Design review of a nanobody against a Streptomyces CdiI immunity domain protein

The target is a CdiI immunity protein domain-containing protein from Streptomyces, possibly just one domain of it, with this sequence: MPISPDARDLCQFVFEPGQVELAVMALETYAGPDEEWVHQAAIRLSGGQLHRLAHWLNSAERELGTFRWYASEPADVSPESHRFAVEFINGLIDKDVPRPPKPR

The site is a mostly helical surface that mixes hydrophobic, polar and charged side chains. The binder is a nanobody, which starts as: QLQLVESGGGLVQPGGSLRLSCEASGFTVSDYVMYWYRQAPGKQRELVAFITSSGKTAYADSVKGRFTISRDNAKNTVYLQMNSLRPEDTAIYYCVTDDPSYEDYKDYWGKGTPVTVSS

The predicted pose of the binder on its target:
């Protein structure tokens, strides 16, 4: 499926203009379920870095449950894990700071 | 531990071809996203192409249709076939990967292999 206009708009917001088409191509590499949700979550988790976008899309394809845990809203995961993901996407946490352990 | 060694760079005339190799050790290339980056003199590093665990590929617009990323799992090696080379492709080419672990994300870079496209 071609990516949605909403996902393209989010890429334009998050990535440098010269990177947007490669970001769109990265989204198209994902062949797993829940495409729109995964696309939007991976873009937010990327922090505007293309190889992180590719990383998160690959992770979602390999292990959607683990990806969903890192990307989920507070109602679905611990508040600490959700806050970390949101703050990471928004650049409020230094990218070198270790992420909290995921729940078992 | 994790090591990436690039080879195959050199001097080539415009319109020519080169194949870059990236031999990995300490991990299995098909478990990771594998990337080629390049850095031209005075410019920032740019992502050229990548190949996912499932074998899907993506390319920067500047190289699409001319470059092909591939891998040989038996040799644990990733390739970048570069055709129709142009002077603006002159750069140091880097093989890159990142750890798929959600708990300890970090980038691993090779030392790079220089490519010069010149008459």
């Amino acid at each position: 499926m071609p990516i949605s206009p909403d996902a393209r708009d989010l890429c334009q917001f998050v990535f440098e203009p010269g990177q947007v088409e490669l970001a769109v191509m990265a989204l198209e590499t994902y062949a797993g379920p829940d495409e729109e949700w995964v696309h939007q979550a991976a873009i937010r988790l990327s922090g505007g870095q293309l190889h992180r976008l590719a990383h998160w899309l690959n992770s979602a394809e390999r292990e959607l449950g683990t990806f969903r845990w890192y990307a989920s809203e507070p109602a679905d995961v611990s508040p600490e894990s959700h806050r970390f993901a949101v703050e990471f996407i928004n650049g409020l946490i230094d990218k070198d700071v270790p992420r909290p352990p995921k729940p078992r | 531990q994790l090591q990436l060694v690039e080879s195959g760079g050199g001097l080539v005339q415009p319109g020519g071809s080169l194949r870059l190799s990236c031999e990995a050790s300490g991990f299995t290339v098909s478990d990771y996203v594998m990337y080629w980056y390049r850095q031209a003199p005075g410019k920032q590093r740019e992502l050229v192409a990548f190949i996912t665990s499932s074998g899907k590929t993506a390319y920067a617009d500047s190289v699409k249709g001319r470059f092909t990323i591939s891998r040989d799992n038996a040799k644990n090696t990733v390739y970048l076939q570069m055709n129709s080379l142009r002077p603006e492709d002159t750069a140091i080419y880097y093989c890159v990967t990142d750890d798929p672990s959600y708990e300890d994300y970090k980038d691993y870079w090779g030392k790079g292999t220089p490519v010069t496209v010149s008459s």

Numbering runs sequentially along each chain and follows no antibody scheme. Target residues are always identified as such, and all others belong to the binder. The structures and outcomes are model predictions, with no experiment behind them.

Round 1. Under Ser53→Asp/Tyr102→Phe, predicted affinity moves sharply downward from the starting design. Ser53 in CDR2 hydrogen-bonds to target Asn58, while Tyr102 in CDR3 lies against target Trp56, Ser59, Thr66 and Tyr70 and bonds to that serine's backbone. The variant has no reliable binding geometry, and either the added charge or the missing ring hydroxyl could be responsible.

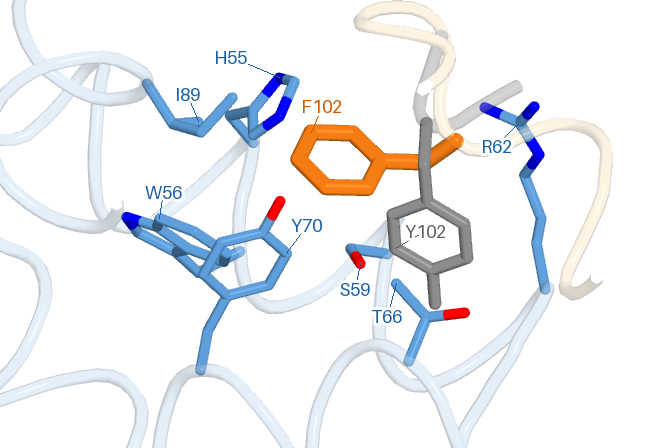
Tyr102→Phe, with the old side chain gray, the new one orange and target residues, including Trp56, Ser59 and Tyr70, blue. In every panel, a dashed line is a polar contact in that particular model; some don't hold up in repeat predictions, and the text doesn't count them.

Round 2. Edited by Ser53→Thr/Asp104→Glu/Tyr105→Phe, the binder is expected to bind more strongly, and it becomes the current lead. Thr53 keeps the hydrogen bonds to target Asn58 and adds packing against target Asn58 and Arg62, plausibly through its extra methyl group. Position 104 makes no lasting contact before or after. Phe105 still rests on target Arg52 but gives up tyrosine's contact with target Arg99. Elsewhere, Asp31 loses its backbone hydrogen bond to target Arg62, and Val33 leaves target Ala54. No single replacement can be credited.

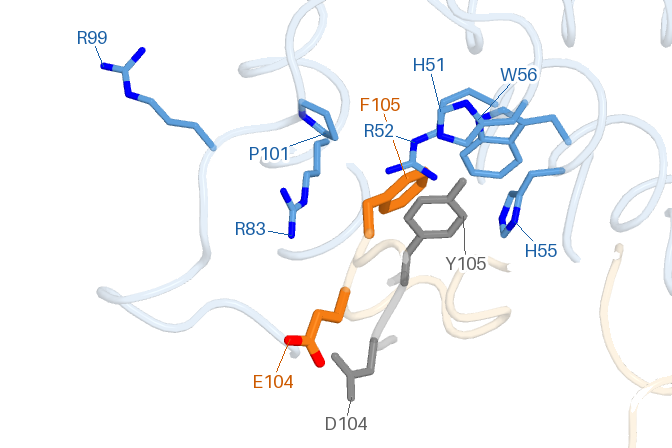
Tyr105→Phe/Asp104→Glu, shown with target Arg52, His55 and Arg99.

Round 3. With Ser54→Glu/Glu103→Met/Phe105→Glu introduced, computed affinity falls steeply. The variant cannot be placed reliably, so only the old contacts offer clues. Ser54 hydrogen-bonds to target Glu61, which would probably repel a glutamate, and Phe105 supplies a ring against target Arg52. Glu103 only grazes the target.

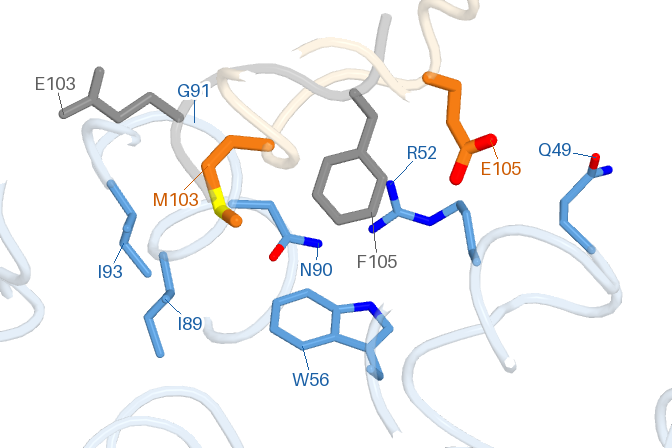
Glu103→Met/Phe105→Glu, shown with target Arg52, Trp56 and Ile89.

Round 4. The binder with Ala58→Glu/Tyr59→Leu is predicted to be far weaker than the current lead. Ala58 sits against target Met25, and Tyr59 brushes target Leu22 and Met25. No dependable complex emerges, but a carboxylate seems a poor match for this hydrophobic patch.

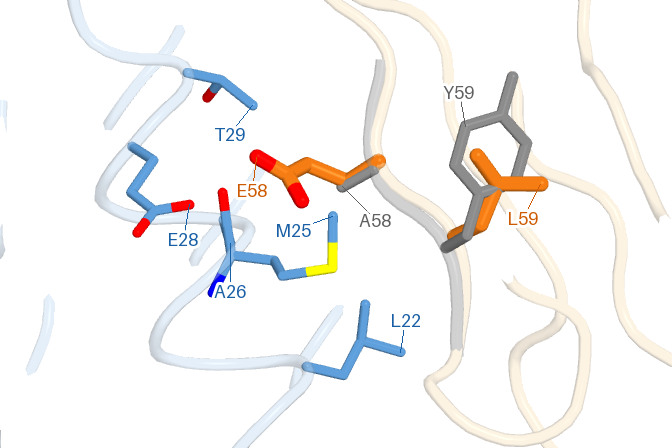
Ala58→Glu/Tyr59→Leu, overlaid on the earlier pose with target Leu22 and Met25.

Round 5. Grafting Thr53→Tyr/Lys106→Trp onto the current lead greatly loosens its modelled grip, leaving its placement uncertain. Thr53 fits against target Asn58 and Arg62, where a tyrosine ring may be too large to preserve the hydrogen bonds. Lys106 hardly reaches target Arg52, although tryptophan there could disturb CDR3.

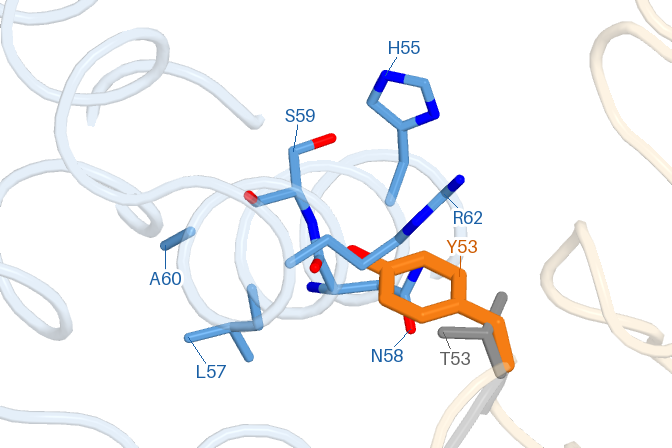
Thr53→Tyr, overlaid on the earlier pose with target Asn58 and Arg62.

Round 6. Under Tyr35→Thr/Thr53→Asn/Tyr102→Arg, predicted affinity moves far downward, and the new contacts cannot be read. Tyr35 in CDR1 lies against target His51 and Ala54 and hydrogen-bonds to the histidine's backbone, a distance threonine is unlikely to span. The fit of Thr53 at target Asn58 and the Tyr102 ring beside target Trp56 and Tyr70 are also at stake.

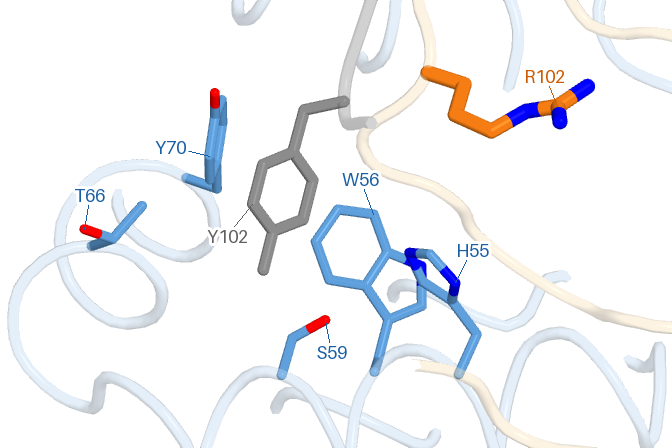
Tyr102→Arg, overlaid on the earlier pose with target Trp56, Ser59 and Tyr70.

Round 7. Edited by Phe105→Ser/Asp107→Arg, the binder is expected to bind much less strongly. In the current lead, Asp107 hydrogen-bonds to target His51 and forms a salt bridge with target Arg52, which Phe105 also touches. The variant finds no clear position, perhaps because it removes the ring and sets one positive charge against another.

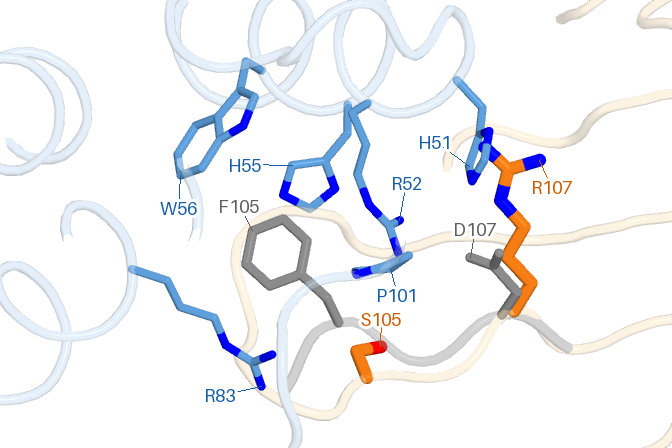
Phe105→Ser/Asp107→Arg, overlaid on the earlier pose with target His51 and Arg52.

Round 8. With Tyr35→Thr/Lys56→Pro introduced, computed affinity drops heavily, and the docking is unreliable. Threonine again removes the ring that meets target His51 and Ala54. Lys56 leans on target Thr29, and proline, which restricts the backbone and lacks an amide hydrogen, may distort this part of CDR2.

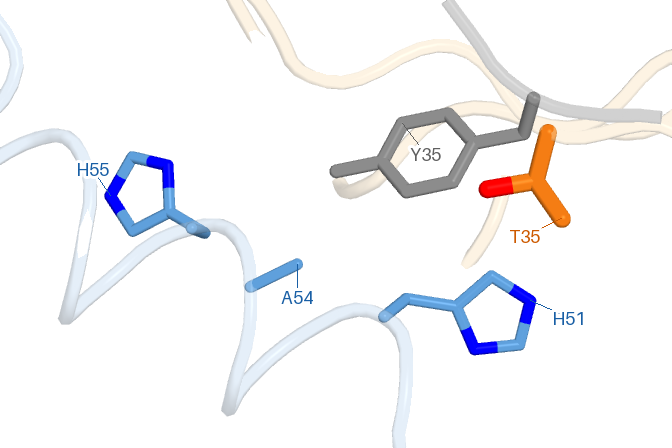
Tyr35→Thr, shown with target His51, Ala54 and His55.

Round 9. The binder with Ser54→Ala/Asp98→Ser/Glu103→Gly is predicted to be weaker than the current lead. Ala54 cannot make serine's hydrogen bond to target Glu61, and Ser98 gives up aspartate's salt bridge to target Arg52. Position 103 trades faint contacts with target Arg83 and Leu92 for similarly faint ones elsewhere. Lys56 gains a hydrogen bond to the backbone of target Thr29, but the lost polar pairings appear to outweigh it.

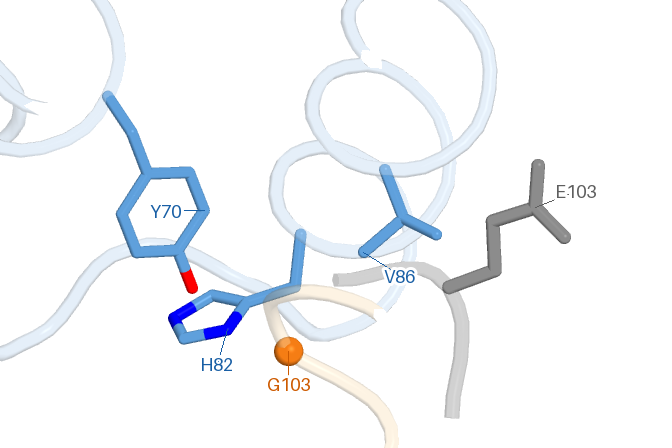
Glu103→Gly, with the old binder overlaid on the new pose beside target Tyr70, His82 and Val86.

Round 10. Grafting Asp98→Arg/Phe105→Tyr/Asp107→Glu onto the current lead severely loosens its predicted grip. All three original residues contact target Arg52, both aspartates through salt bridges. Charge reversal at position 98 is the most obvious suspect, though without a trustworthy structure the milder replacements cannot be cleared.

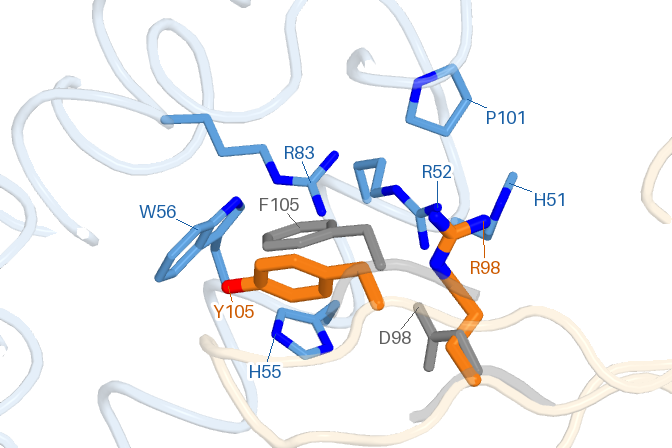
Phe105→Tyr/Asp98→Arg, overlaid on the earlier pose with target Arg52 and His55.

Round 11. Under Thr52→His/Asp98→Tyr, modelled affinity moves steeply downward, with no settled binding mode. Tyrosine cannot reproduce the salt bridge from Asp98 to target Arg52. Thr52 only skims target Thr29 and Asn58, but a bulkier histidine could crowd that space.

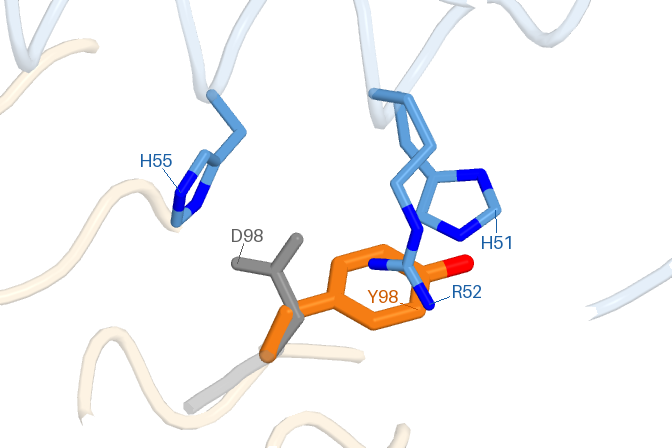
Asp98→Tyr, overlaid on the earlier pose with target His51, Arg52 and His55.

Round 12. Edited by Tyr35→His/Lys56→Tyr, the binder is expected to bind far less strongly. Histidine is aromatic but shorter than tyrosine, so it may miss the hydrogen bond to the backbone of target His51. Tyr56 also brings a rigid ring where flexible lysine meets target Thr29. The complex is too uncertain to separate these effects.

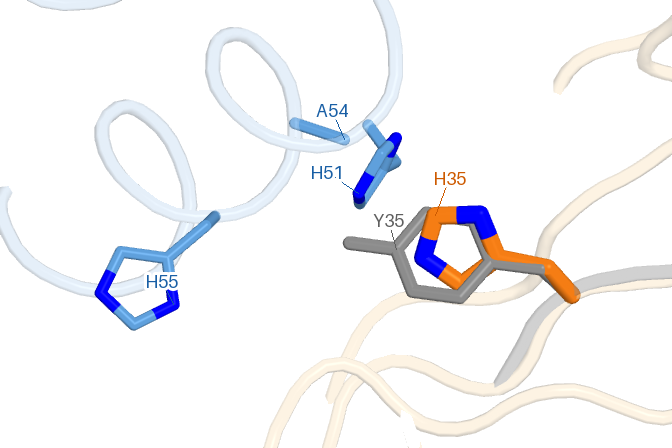
Tyr35→His, overlaid on the earlier pose with target His51 and Ala54.

Round 13. With Lys56→Gln/Glu103→Tyr/Phe105→Glu introduced, predicted affinity falls sharply, and no credible pose results. Glutamate at 105 might look like a partner for target Arg52, but as in round 3 it accompanies a large loss, suggesting that the ring is more useful there. Altering Lys56 beside target Thr29, or the loosely engaged Glu103, may contribute.

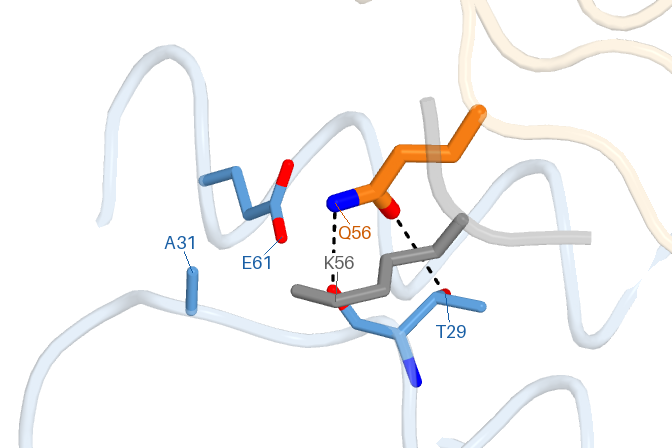
Lys56→Gln, shown with target Thr29, Ala31 and Glu61.

Round 14. The binder with Lys56→Arg/Tyr102→Phe/Asp107→Tyr is computed to be much weaker than the current lead, and its interface is unresolved. Arginine preserves the charge near target Thr29. However, Phe102 has no hydroxyl to offer target Ser59 and Tyr107 no carboxylate for target Arg52, either of which could matter.

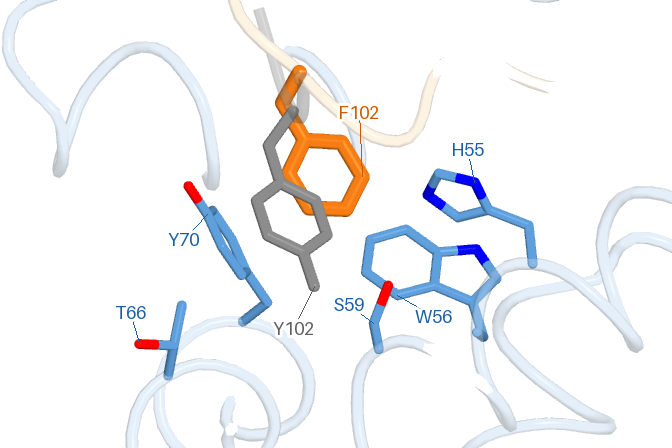
Tyr102→Phe, overlaid on the earlier pose with target Trp56, Ser59 and Tyr70.

Round 15. Grafting Lys56→Arg/Asp99→Ile/Asp107→Gly onto the current lead greatly weakens its expected grip and leaves its orientation in doubt. Asp99 has only slight contact with target His55, whereas Asp107 engages target His51 and Arg52. Losing the latter acid is a plausible cause here and in round 14, but both variants also carry Arg56.

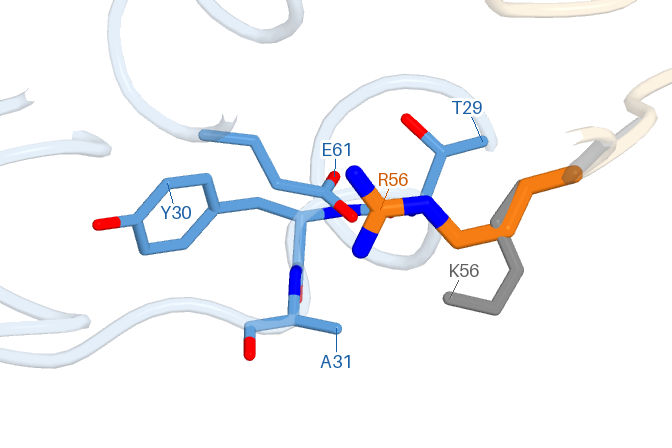
Lys56→Arg, overlaid on the earlier pose with target Thr29 and Glu61.

Round 16. Under Pro100→Tyr/Glu103→Gly, predicted affinity moves sharply upward, and this variant becomes the current lead. Pro100 scarcely meets target His55, whereas Tyr100 lies against both target His55 and Trp56, whose flat rings suit an aromatic partner. Gly103 makes no lasting contact, and Phe105 gains one with target His55. In exchange, Tyr102 leaves target Trp56 and Asp107 loses its hydrogen bond to target His51. The new aromatic packing is the likeliest explanation, though glycine may help the loop rearrange. Gly103 also appears in round 9, but neither round isolates its effect.

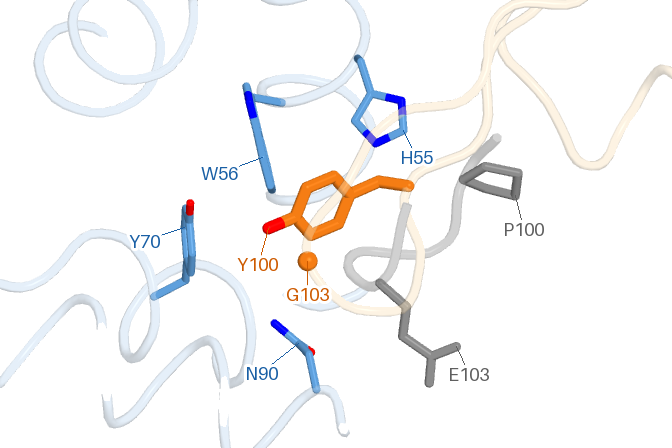
Pro100→Tyr/Glu103→Gly, with the old binder overlaid on the new pose beside target His55, Trp56 and Tyr70.

Round 17. Edited by Phe50→Leu/Tyr59→Ile/Phe105→Asn, the current lead is expected to bind much less strongly. Phe50 covers target Ala26, Thr29 and Ala54, and Phe105 now spans target Arg52, His55 and Trp56, while Tyr59 remains peripheral. Smaller side chains probably leave both patches poorly filled, although the variant gives no reliable structure to confirm it.

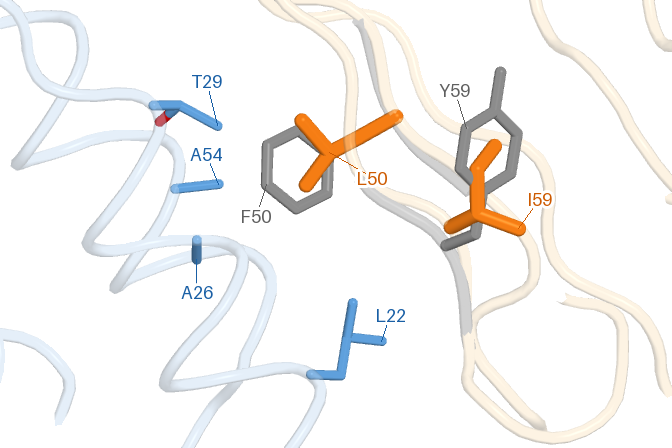
Phe50→Leu/Tyr59→Ile, overlaid on the earlier pose with target Leu22, Ala26, Thr29 and Ala54.

Round 18. With Ala58→Leu/Phe105→Met introduced, computed affinity falls a long way. Leu58 keeps alanine's contact with target Met25 and adds target Ala26, Met105 touches the same residues as phenylalanine, and Tyr37 gains packing against target His51. However, Ser54 loses its hydrogen bond to target Glu61, and Lys64 leaves target Met25. Leucine may push CDR2 out of place, or methionine may substitute poorly for a flat ring, but the contacts do not fully explain so large a loss.

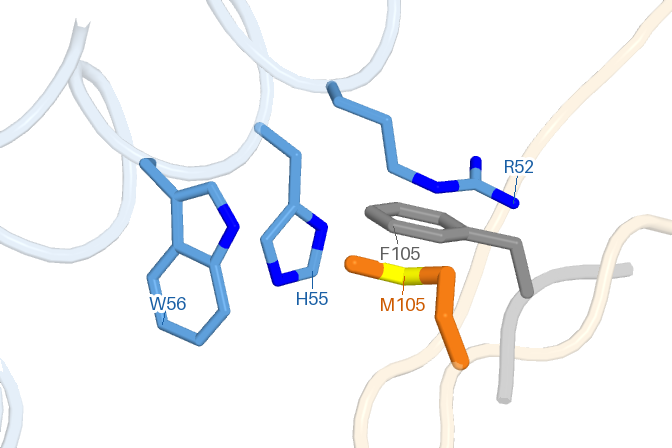
Phe105→Met, shown with target Arg52, His55 and Trp56.

Round 19. The binder with Thr52→Ser/Thr53→Tyr/Gly103→Tyr is predicted to be far weaker than the current lead, with no well-defined complex. Thr52 and Gly103 make little or no direct contact, though they may shape their loops. As in round 5, tyrosine at 53 could disrupt the close fit against target Asn58 and Arg62.

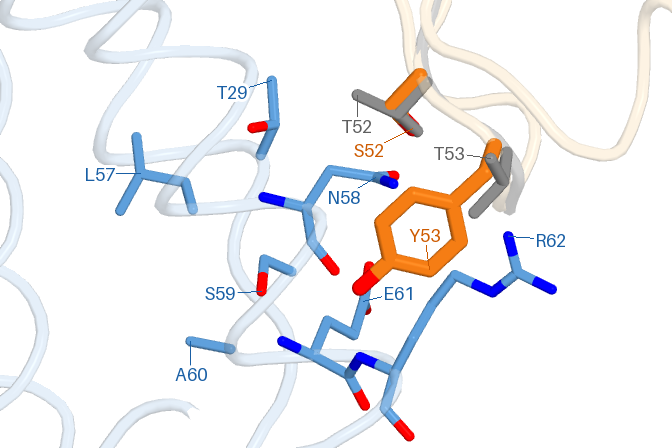
Thr53→Tyr/Thr52→Ser, overlaid on the earlier pose with target Thr29, Asn58 and Arg62.

The best design overall comes from round 16 and carries Ser53→Thr/Pro100→Tyr/Glu103→Gly/Asp104→Glu/Tyr105→Phe. It is predicted to bind far better than the starting nanobody, with a confidently modelled interface. Its sequence is: QLQLVESGGGLVQPGGSLRLSCEASGFTVSDYVMYWYRQAPGKQRELVAFITTSGKTAYADSVKGRFTISRDNAKNTVYLQMNSLRPEDTAIYYCVTDDYSYGEFKDYWGKGTPVTVSS

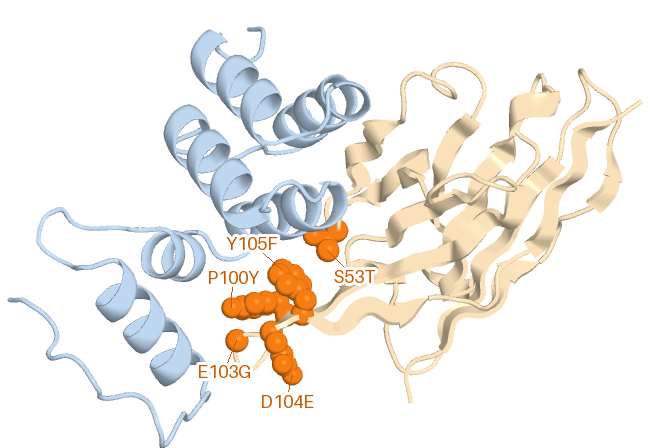
The final complex, with the target pale blue, the binder pale orange and side chains that differ from the start as orange spheres.

For this target, the predictions favor a CDR3 that combines aromatic rings with acids. Tyr100 and Phe105 cover target His55 and Trp56, while Asp98 and Asp107 form salt bridges with target Arg52. Tyr102 is retained but is no longer among the main contacts. Outside CDR3, the favored design has tyrosines at 35 and 37 bonding to target His51, a compact threonine at 53 against target Asn58 and Arg62, and a small hydroxyl at 54 for target Glu61. Leu47, Phe50 and a small Ala58 cover the hydrophobic patch around target Leu22, Met25 and Ala26.

The predictions disfavor removing the acids or adding positive charge near target Arg52, placing glutamate opposite target Glu61 or Met25, adding bulk at 53 or 58, and replacing Tyr35, Phe50 or Phe105 with smaller side chains. Because every round combines replacements, these preferences are inferences about individual positions, best supported where a pattern recurs.